# Mutating a minibinder against a DUF2750 protein

The target was a DUF2750 domain-containing protein from Cytophagales.

Target sequence: MKAKKGSLNPSTVQEIPLALSKENVKWLLKDIINGQSKYTHFDFAEWCYRQMAPIIQQDIELEDIGIESDVWEVICDVDAQWELFLVNTLPHQELIRADFSQVRLPLDWFSSWYKKLEK

Starting binder sequence: SEALLIKYYNQYKVGIISAEELIELFKEHGIEFPGEFDPNDDIYNDLLIKKALARYLDEVRAQQ

Computed backbone of the complex, before any changes:
Amino acid sequence: MKAKKGSLNPSTVQEIPLALSKENVKWLLKDIINGQSKYTHFDFAEWCYRQMAPIIQQDIELEDIGIESDVWEVICDVDAQWELFLVNTLPHQELIRADFSQVRLPLDWFSSWYKKLEK
Amino acid sequence: SEALLIKYYNQYKVGIISAEELIELFKEHGIEFPGEFDPNDDIYNDLLIKKALARYLDEVRAQQ
Repeated sequence: MKAKKGSLNPSTVQEIPLALSKENVKWLLKDIINGQSKYTHFDFAEWCYRQMAPIIQQDIELEDIGIESDVWEVICDVDAQWELFLVNTLPHQELIRADFSQVRLPLDWFSSWYKKLEK
Repeated sequence: SEALLIKYYNQYKVGIISAEELIELFKEHGIEFPGEFDPNDDIYNDLLIKKALARYLDEVRAQQ
């Protein structure tokens, strides 16, 4: 919990062993849209957070790591919208239990994020 | 703008700015809060921020 202020504990999250890239974000999104992903929506949202947090904390320039602004905007929006969905749909008691592996975002949100990466 | 408010929210989330600083930034950008900042209740302030941002984003996206 110390590494993520104002966030929920991701103790049940499965790790996604992929580097941050436009192709990997598009692939993860497409698998979710098609119902083929072995990762939960929670796994994906936490992956986005784990990519985003050190970049912000260390003030890394996106061009220095080869990340385009559309990719950055998508992963940041996924992380933010995930947390906003939780607080707007779950009672307070559920929010402190910290197991969101069964929570699913609307699939059209993933389609919208995917379209942003297609241009 | 929406992108700027998301940026500030993420800075708060990773600990770069405080809840009080974020609330001030949100107010400067016209965000209305359903309650007042409470310096003694971090959980309350976090919910205050999240609900205000969610309402704002819902309103902005509904106009499009």

All structures and outcomes here came from predictions of the interface, not from measurements.

## Step 1: D46H

Asp46, in the binder's third helix, had no steady contact with the target. Replacing it with histidine was predicted to weaken binding, so the starting design remained the incumbent. The mutant could not be placed on the target with confidence, which left no contacts to explain the loss.

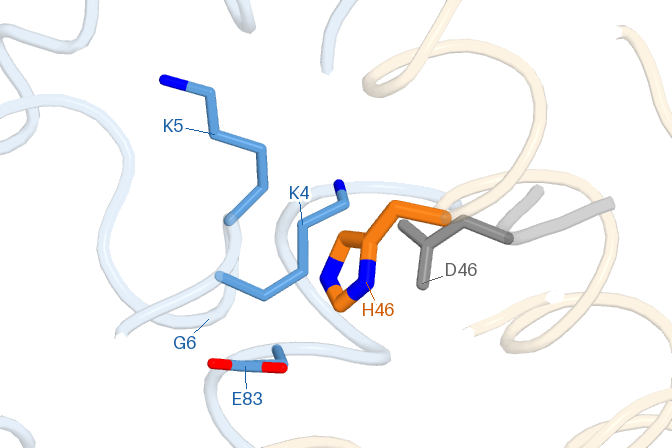
D46H near target Lys4, Lys5, Gly6 and Glu83, with the old side chain in gray, the new one in orange and target residues in blue. These views use one predicted model apiece and draw its polar contacts as dashes; the text counts only contacts that most of the models share.

## Step 2: K13R

Lys13, in the binder's first helix, lay against target Tyr49 and Glu83 and formed salt bridges with Asp79 and Glu83. With arginine there, predicted affinity rose sharply, and the mutant became the incumbent.

Arg13 kept those contacts and added hydrogen bonds to the backbone of target Lys5 and a backbone hydrogen bond to Tyr49, despite lying near the positive charge of target Lys4. Elsewhere, binder Asn10 bonded to the backbone of target Cys76, binder Lys51 met target Val87, and binder Tyr9 traded its hydrogen bond to target Glu83 for packing. The broad guanidinium group probably helped by engaging the acids and the loop together.

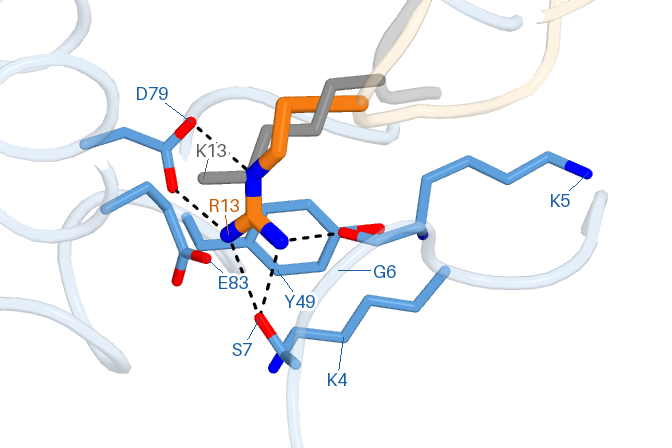
K13R with target Lys4, Lys5, Tyr49, Asp79 and Glu83.

## Step 3: E2R

Glu2, early in the binder's first helix, made no lasting target contact. Reversing its charge left computed binding about level, and the mutation was not kept. Arg2 formed a salt bridge with target Asp77 but also approached target Lys116, so attraction and repulsion may have cancelled.

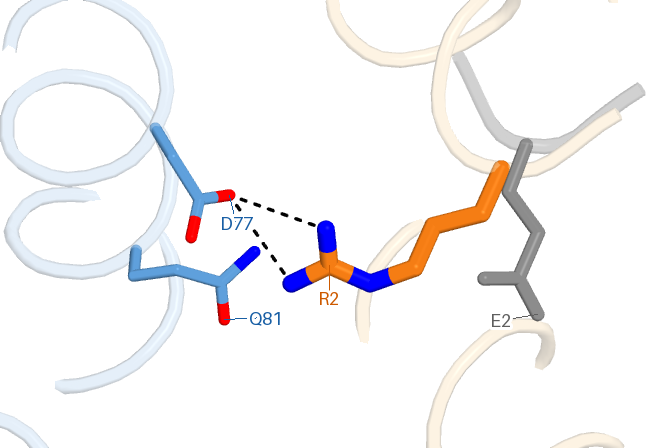
E2R with target Asp77 and Gln81.

## Step 4: R13Y

Binder Arg13 linked the target's Lys5 backbone with Tyr49, Asp79 and Glu83. The modelled interface deteriorated greatly with tyrosine in its place, and arginine stayed.

Tyr13 rested against target Lys4, Lys5, Tyr49, Asp79 and Glu83, with hydrogen bonds to Glu83 and the Lys5 backbone. The salt bridges were gone, however, suggesting that neutral contacts could not replace a positive charge beside these acids.

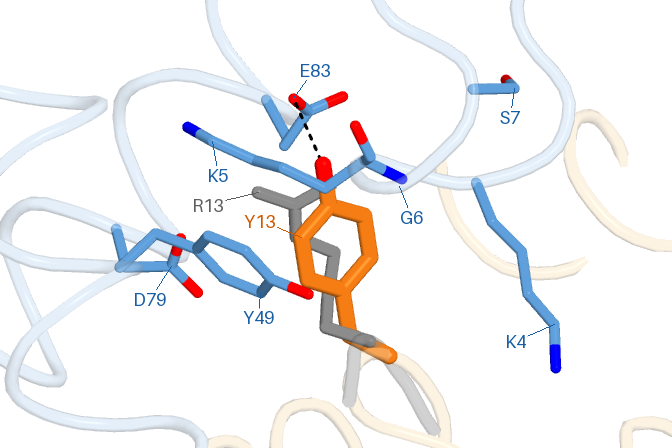
R13Y among target Lys4, Lys5, Tyr49, Asp79 and Glu83.

## Step 5: Y12W

Tyr12, in the binder's first helix, leaned on target Lys5. Tryptophan was computed to be unfavorable and was dropped. Trp12 only grazed target Gly6, and binder Tyr9 lost its packing against target Glu83. The larger ring apparently could not lie along the lysine as tyrosine had.

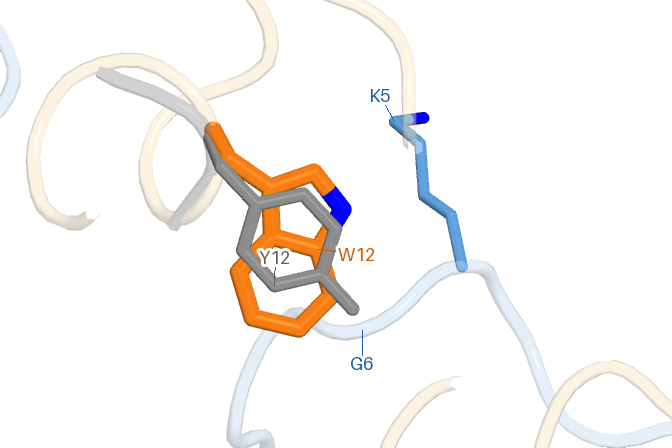
Y12W beside target Lys5 and Gly6.

## Step 6: K50W

Lys50, in the binder's third helix, ran along target Glu83, Leu84 and Val87 and formed a salt bridge with Glu83. Computed binding went down steeply with tryptophan, and the incumbent stood.

Trp50 retained only the Val87 contact. Binder Val14 also lost target Tyr49, although binder Asp46 gained a salt bridge with target Lys5. Lysine probably suited this site because it offered both a flexible hydrocarbon stem for the nonpolar residues and a charged tip for the acid.

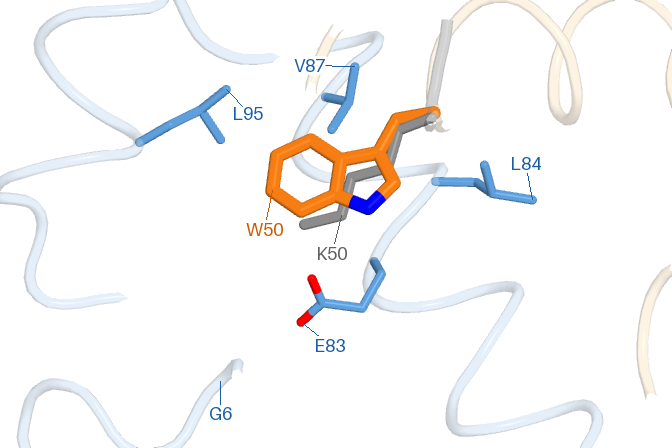
K50W with target Glu83, Leu84, Val87 and Leu95.

## Step 7: Q11R/Y56H

Gln11, in the binder's first helix, just brushed target Ile56, while Tyr56, in the binder's third helix, had no steady partner on the target. Together, the mutations were predicted to strengthen binding, and both entered the incumbent.

Arg11 still only brushed target Ile56, and binder His56 made no lasting contact. The contacts did not explain the gain, and neither mutation was tested alone.

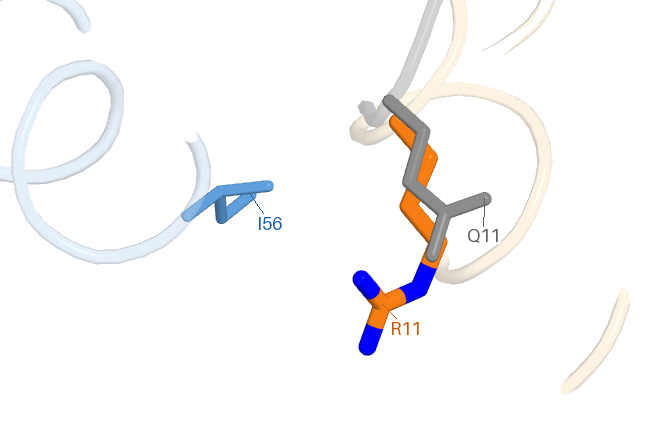
Q11R beside target Ile56.

## Step 8: Y9F

Tyr9, in the binder's first helix, sat against target Ala80 and Glu83. The modelled interface improved when its hydroxyl was removed, and Y9F was carried forward.

Phe9 kept both partners and also reached target Leu84, while binder Asn10 gained a hydrogen bond to target Asp79. The tyrosine had lost its hydrogen bond to Glu83 in step 2, so a plain ring may have settled more easily onto this largely nonpolar patch.

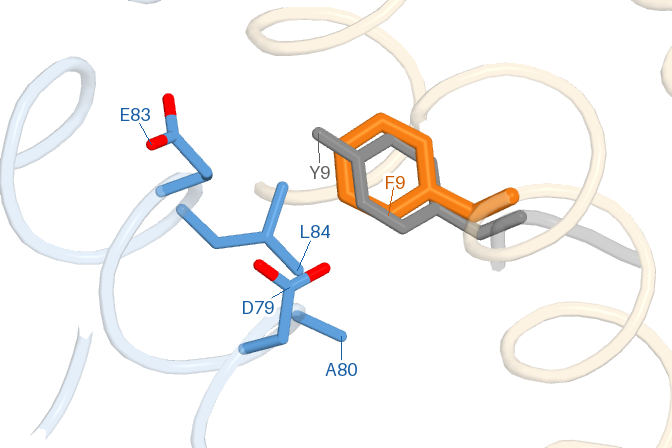
Y9F with target Asp79, Ala80, Glu83 and Leu84.

## Step 9: R61A

Arg61, late in the binder's third helix, made only glancing contact with target Gln81. Predicted affinity was essentially unchanged with alanine, and the incumbent was retained. Ala61 had no steady contact, and the hydrogen bond from binder Asn10 to target Asp79 disappeared. Neither that bond nor the long side chain seemed to contribute much.

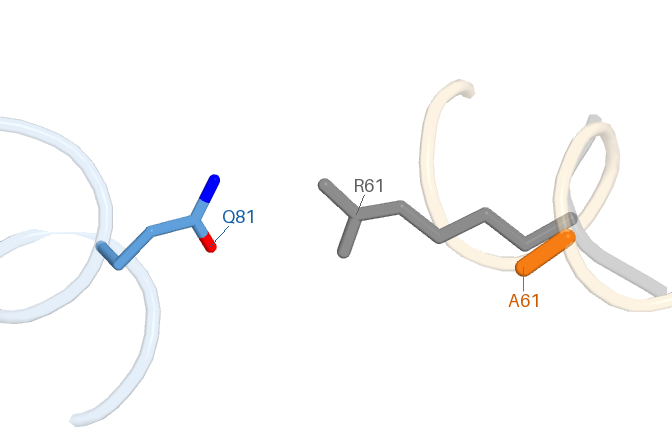
R61A near target Gln81.

## Step 10: V14R

Val14, at the end of the binder's first helix, nestled among target Tyr49, Ala53, Ile56 and Gln57, with a backbone hydrogen bond to Gln57. Arginine was computed to be strongly unfavorable and was discarded. No reliable binding arrangement emerged, so the new contacts were unknown. A long, charged side chain was plausibly a poor match for this compact, mostly hydrophobic site.

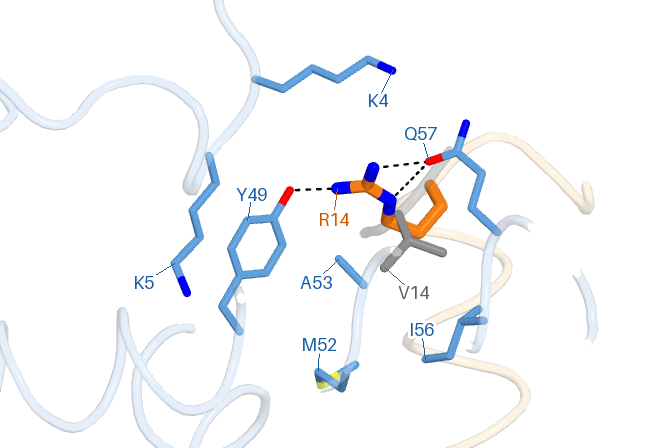
V14R with target Tyr49, Met52, Ala53, Ile56 and Gln57.

## Step 11: N10K

Asn10, in the binder's first helix, touched target Met52 and Cys76 and hydrogen-bonded to Asp79 and the Cys76 backbone. Predicted affinity fell with lysine, so asparagine was kept.

Lys10 preserved the packing but neither hydrogen bond. Binder Phe9 lost target Leu84, and binder Val14 lost target Tyr49. New contacts from binder Arg13 to target Tyr49 and from binder Leu47 to target Leu95 did not compensate. The short amide likely fitted its polar partners without disturbing its neighbors.

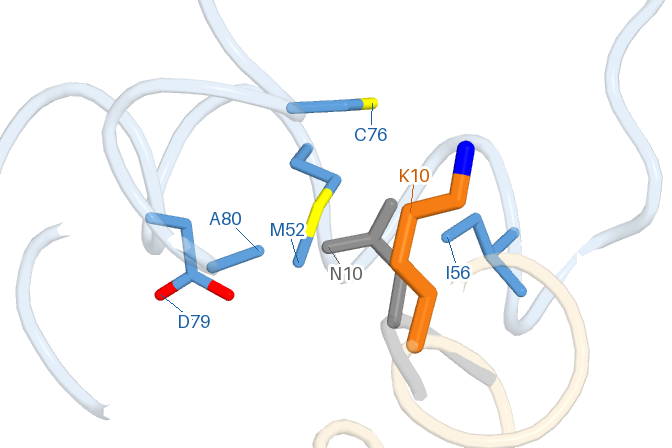
N10K with target Met52, Cys76 and Asp79.

## Step 12: F9R/V14I

Binder Phe9 covered target Ala80, Glu83 and Leu84, and binder Val14 occupied the site around target Ala53 and Ile56. The double mutation was predicted to weaken binding greatly, and neither change was adopted.

The modelled complex was too uncertain to yield contacts. A charge on the nonpolar patch or extra bulk at binder position 14 could have been responsible, but their effects could not be separated.

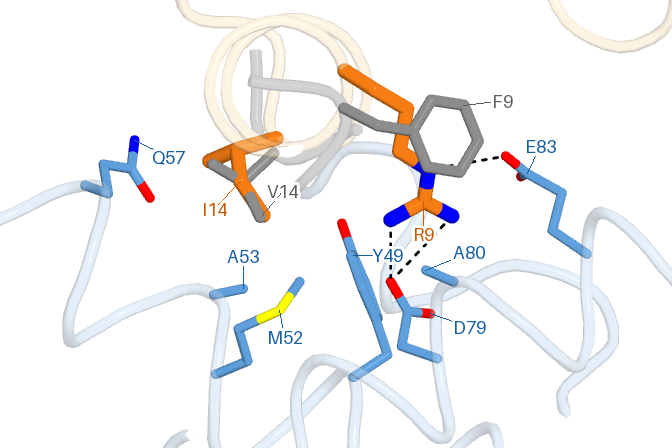
F9R/V14I with target Tyr49, Ala53, Gln57, Ala80 and Glu83.

## Step 13: D46Y

In this incumbent, binder Asp46 lightly touched target Lys5 and Gly6. Computed binding went down with tyrosine, and aspartate remained.

Tyr46 lay against both loop residues and hydrogen-bonded to target Glu83 and the Lys5 backbone, but binder Phe9 lost target Leu84. The added contacts may have come at the expense of existing packing. Since histidine had also been unfavorable, the small size or negative charge of aspartate may have mattered in a way the contacts did not show.

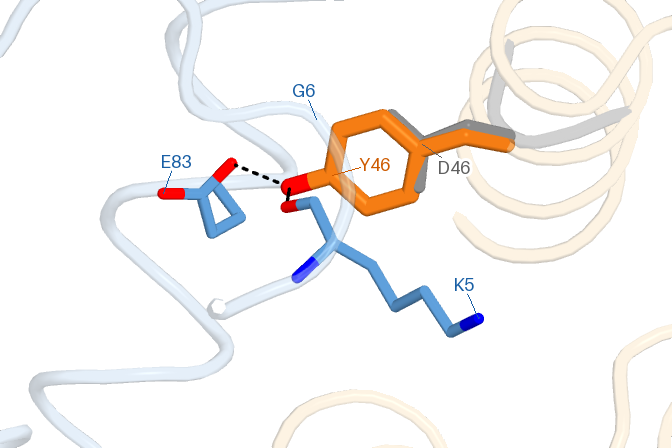
D46Y beside target Lys5, Gly6 and Glu83.

## Step 14: L53E

Leu53, in the binder's third helix, rested on target Leu84. Glutamate caused a large fall in predicted affinity and was rejected. Glu53 made no stable target contact. The likely cost was the loss of leucine-to-leucine packing, since a carboxylate prefers water to a hydrocarbon surface.

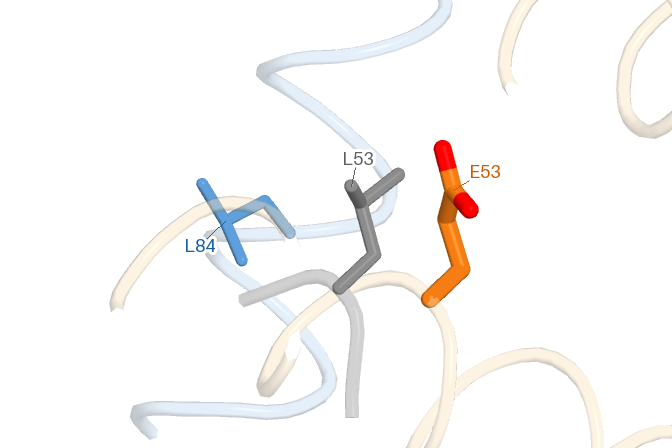
L53E beside target Leu84.

## Step 15: G15E

Gly15, in the loop after the binder's first helix, made a backbone hydrogen bond to target Lys2. Glutamate was computed to be roughly neutral, so the incumbent did not change. Glu15 found no steady partner, and binder Asn10 again lost its bond to target Asp79. Both hydrogen bonds appeared dispensable.

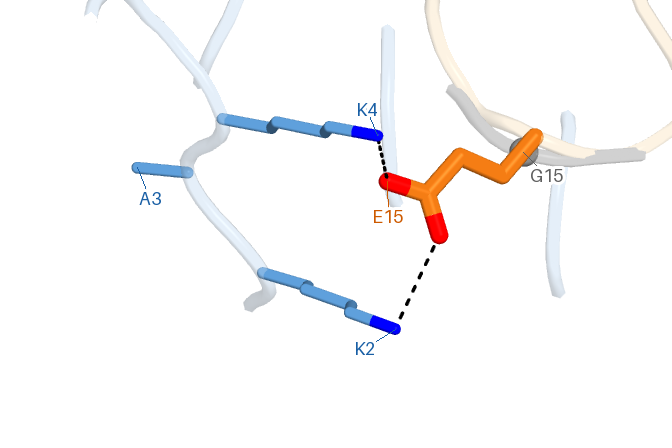
G15E near target Lys2, Ala3 and Lys4.

## Step 16: R13K

Binder Arg13 still bonded to the target's Lys5 backbone, touched Tyr49 and paired with Asp79 and Glu83. On returning to lysine, the modelled interface deteriorated severely, and arginine was retained.

Lys13 touched Glu83 and bound Asp79 through a salt bridge and a hydrogen bond to its backbone, but lost Lys5, Tyr49 and the Glu83 salt bridge. Binder Asn10 lost its packing with target Cys76 and its bond to Asp79. Lysine lacked the Lys5 bonds both here and in the starting design, suggesting that charge alone was insufficient.

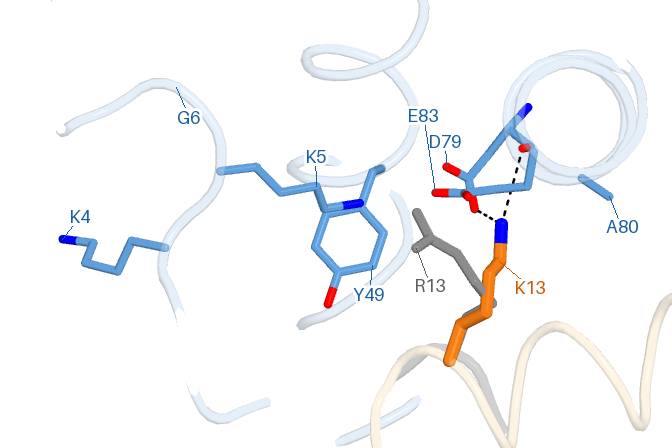
R13K with target Lys5, Tyr49, Asp79 and Glu83.

## Step 17: V14F

Binder Val14 contacted target Tyr49, Ala53, Ile56 and Gln57. Phenylalanine sent computed binding far down, and valine stayed.

Phe14 reached target Met52 but gave up Gln57, including the backbone hydrogen bond. Binder Asn10 lost its packing with target Met52 and Cys76, while binder Ala54 picked up target Asn88. The ring probably crowded its neighbor, and together with V14R this pointed to a size limit at the site.

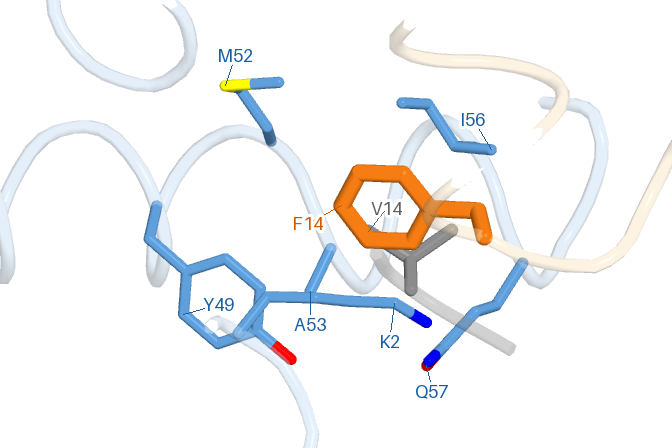
V14F among target Tyr49, Met52, Ala53, Ile56 and Gln57.

## The final design

The best design carried Y9F/Q11R/K13R/Y56H. Its interface was modelled with confidence, and its predicted binding was far stronger than that of the starting design.

Final binder sequence: SEALLIKYFNRYRVGIISAEELIELFKEHGIEFPGEFDPNDDIYNDLLIKKALARHLDEVRAQQ

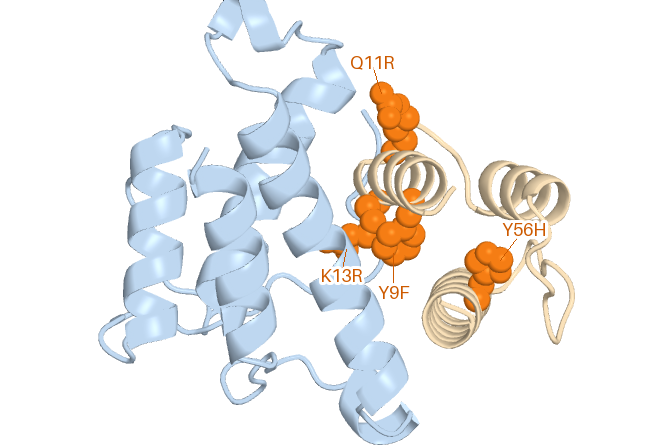
The final complex, with the target in pale blue, the binder in pale orange and the side chains changed by Y9F/Q11R/K13R/Y56H as orange spheres.

## What the target wanted from a binder

The predictions favored an interface carried by the binder's first and third helices, with positive charge facing target Asp79 and Glu83. At binder position 13, arginine was strongly preferred to lysine or tyrosine, apparently because it combined salt bridges with hydrogen bonds to the target's Lys5 backbone. Binder Lys50 supplied both charge and packing from the third helix.

Around this center, the predictions favored closely fitting nonpolar side chains: a compact Val14 against target Tyr49, Ala53 and Ile56, and Phe9 and Leu53 against target Leu84. They also preferred the short amide of binder Asn10 near target Cys76, and binder Tyr12 along target Lys5. Q11R/Y56H helped as a pair, for unclear reasons.

The changes to avoid in the binder were large side chains at position 14, tryptophan at 12 or 50, lysine at 10, an acid at 53, and histidine or tyrosine at 46. New peripheral contacts, such as those of binder Arg2 and Tyr46, were not enough to raise predicted affinity.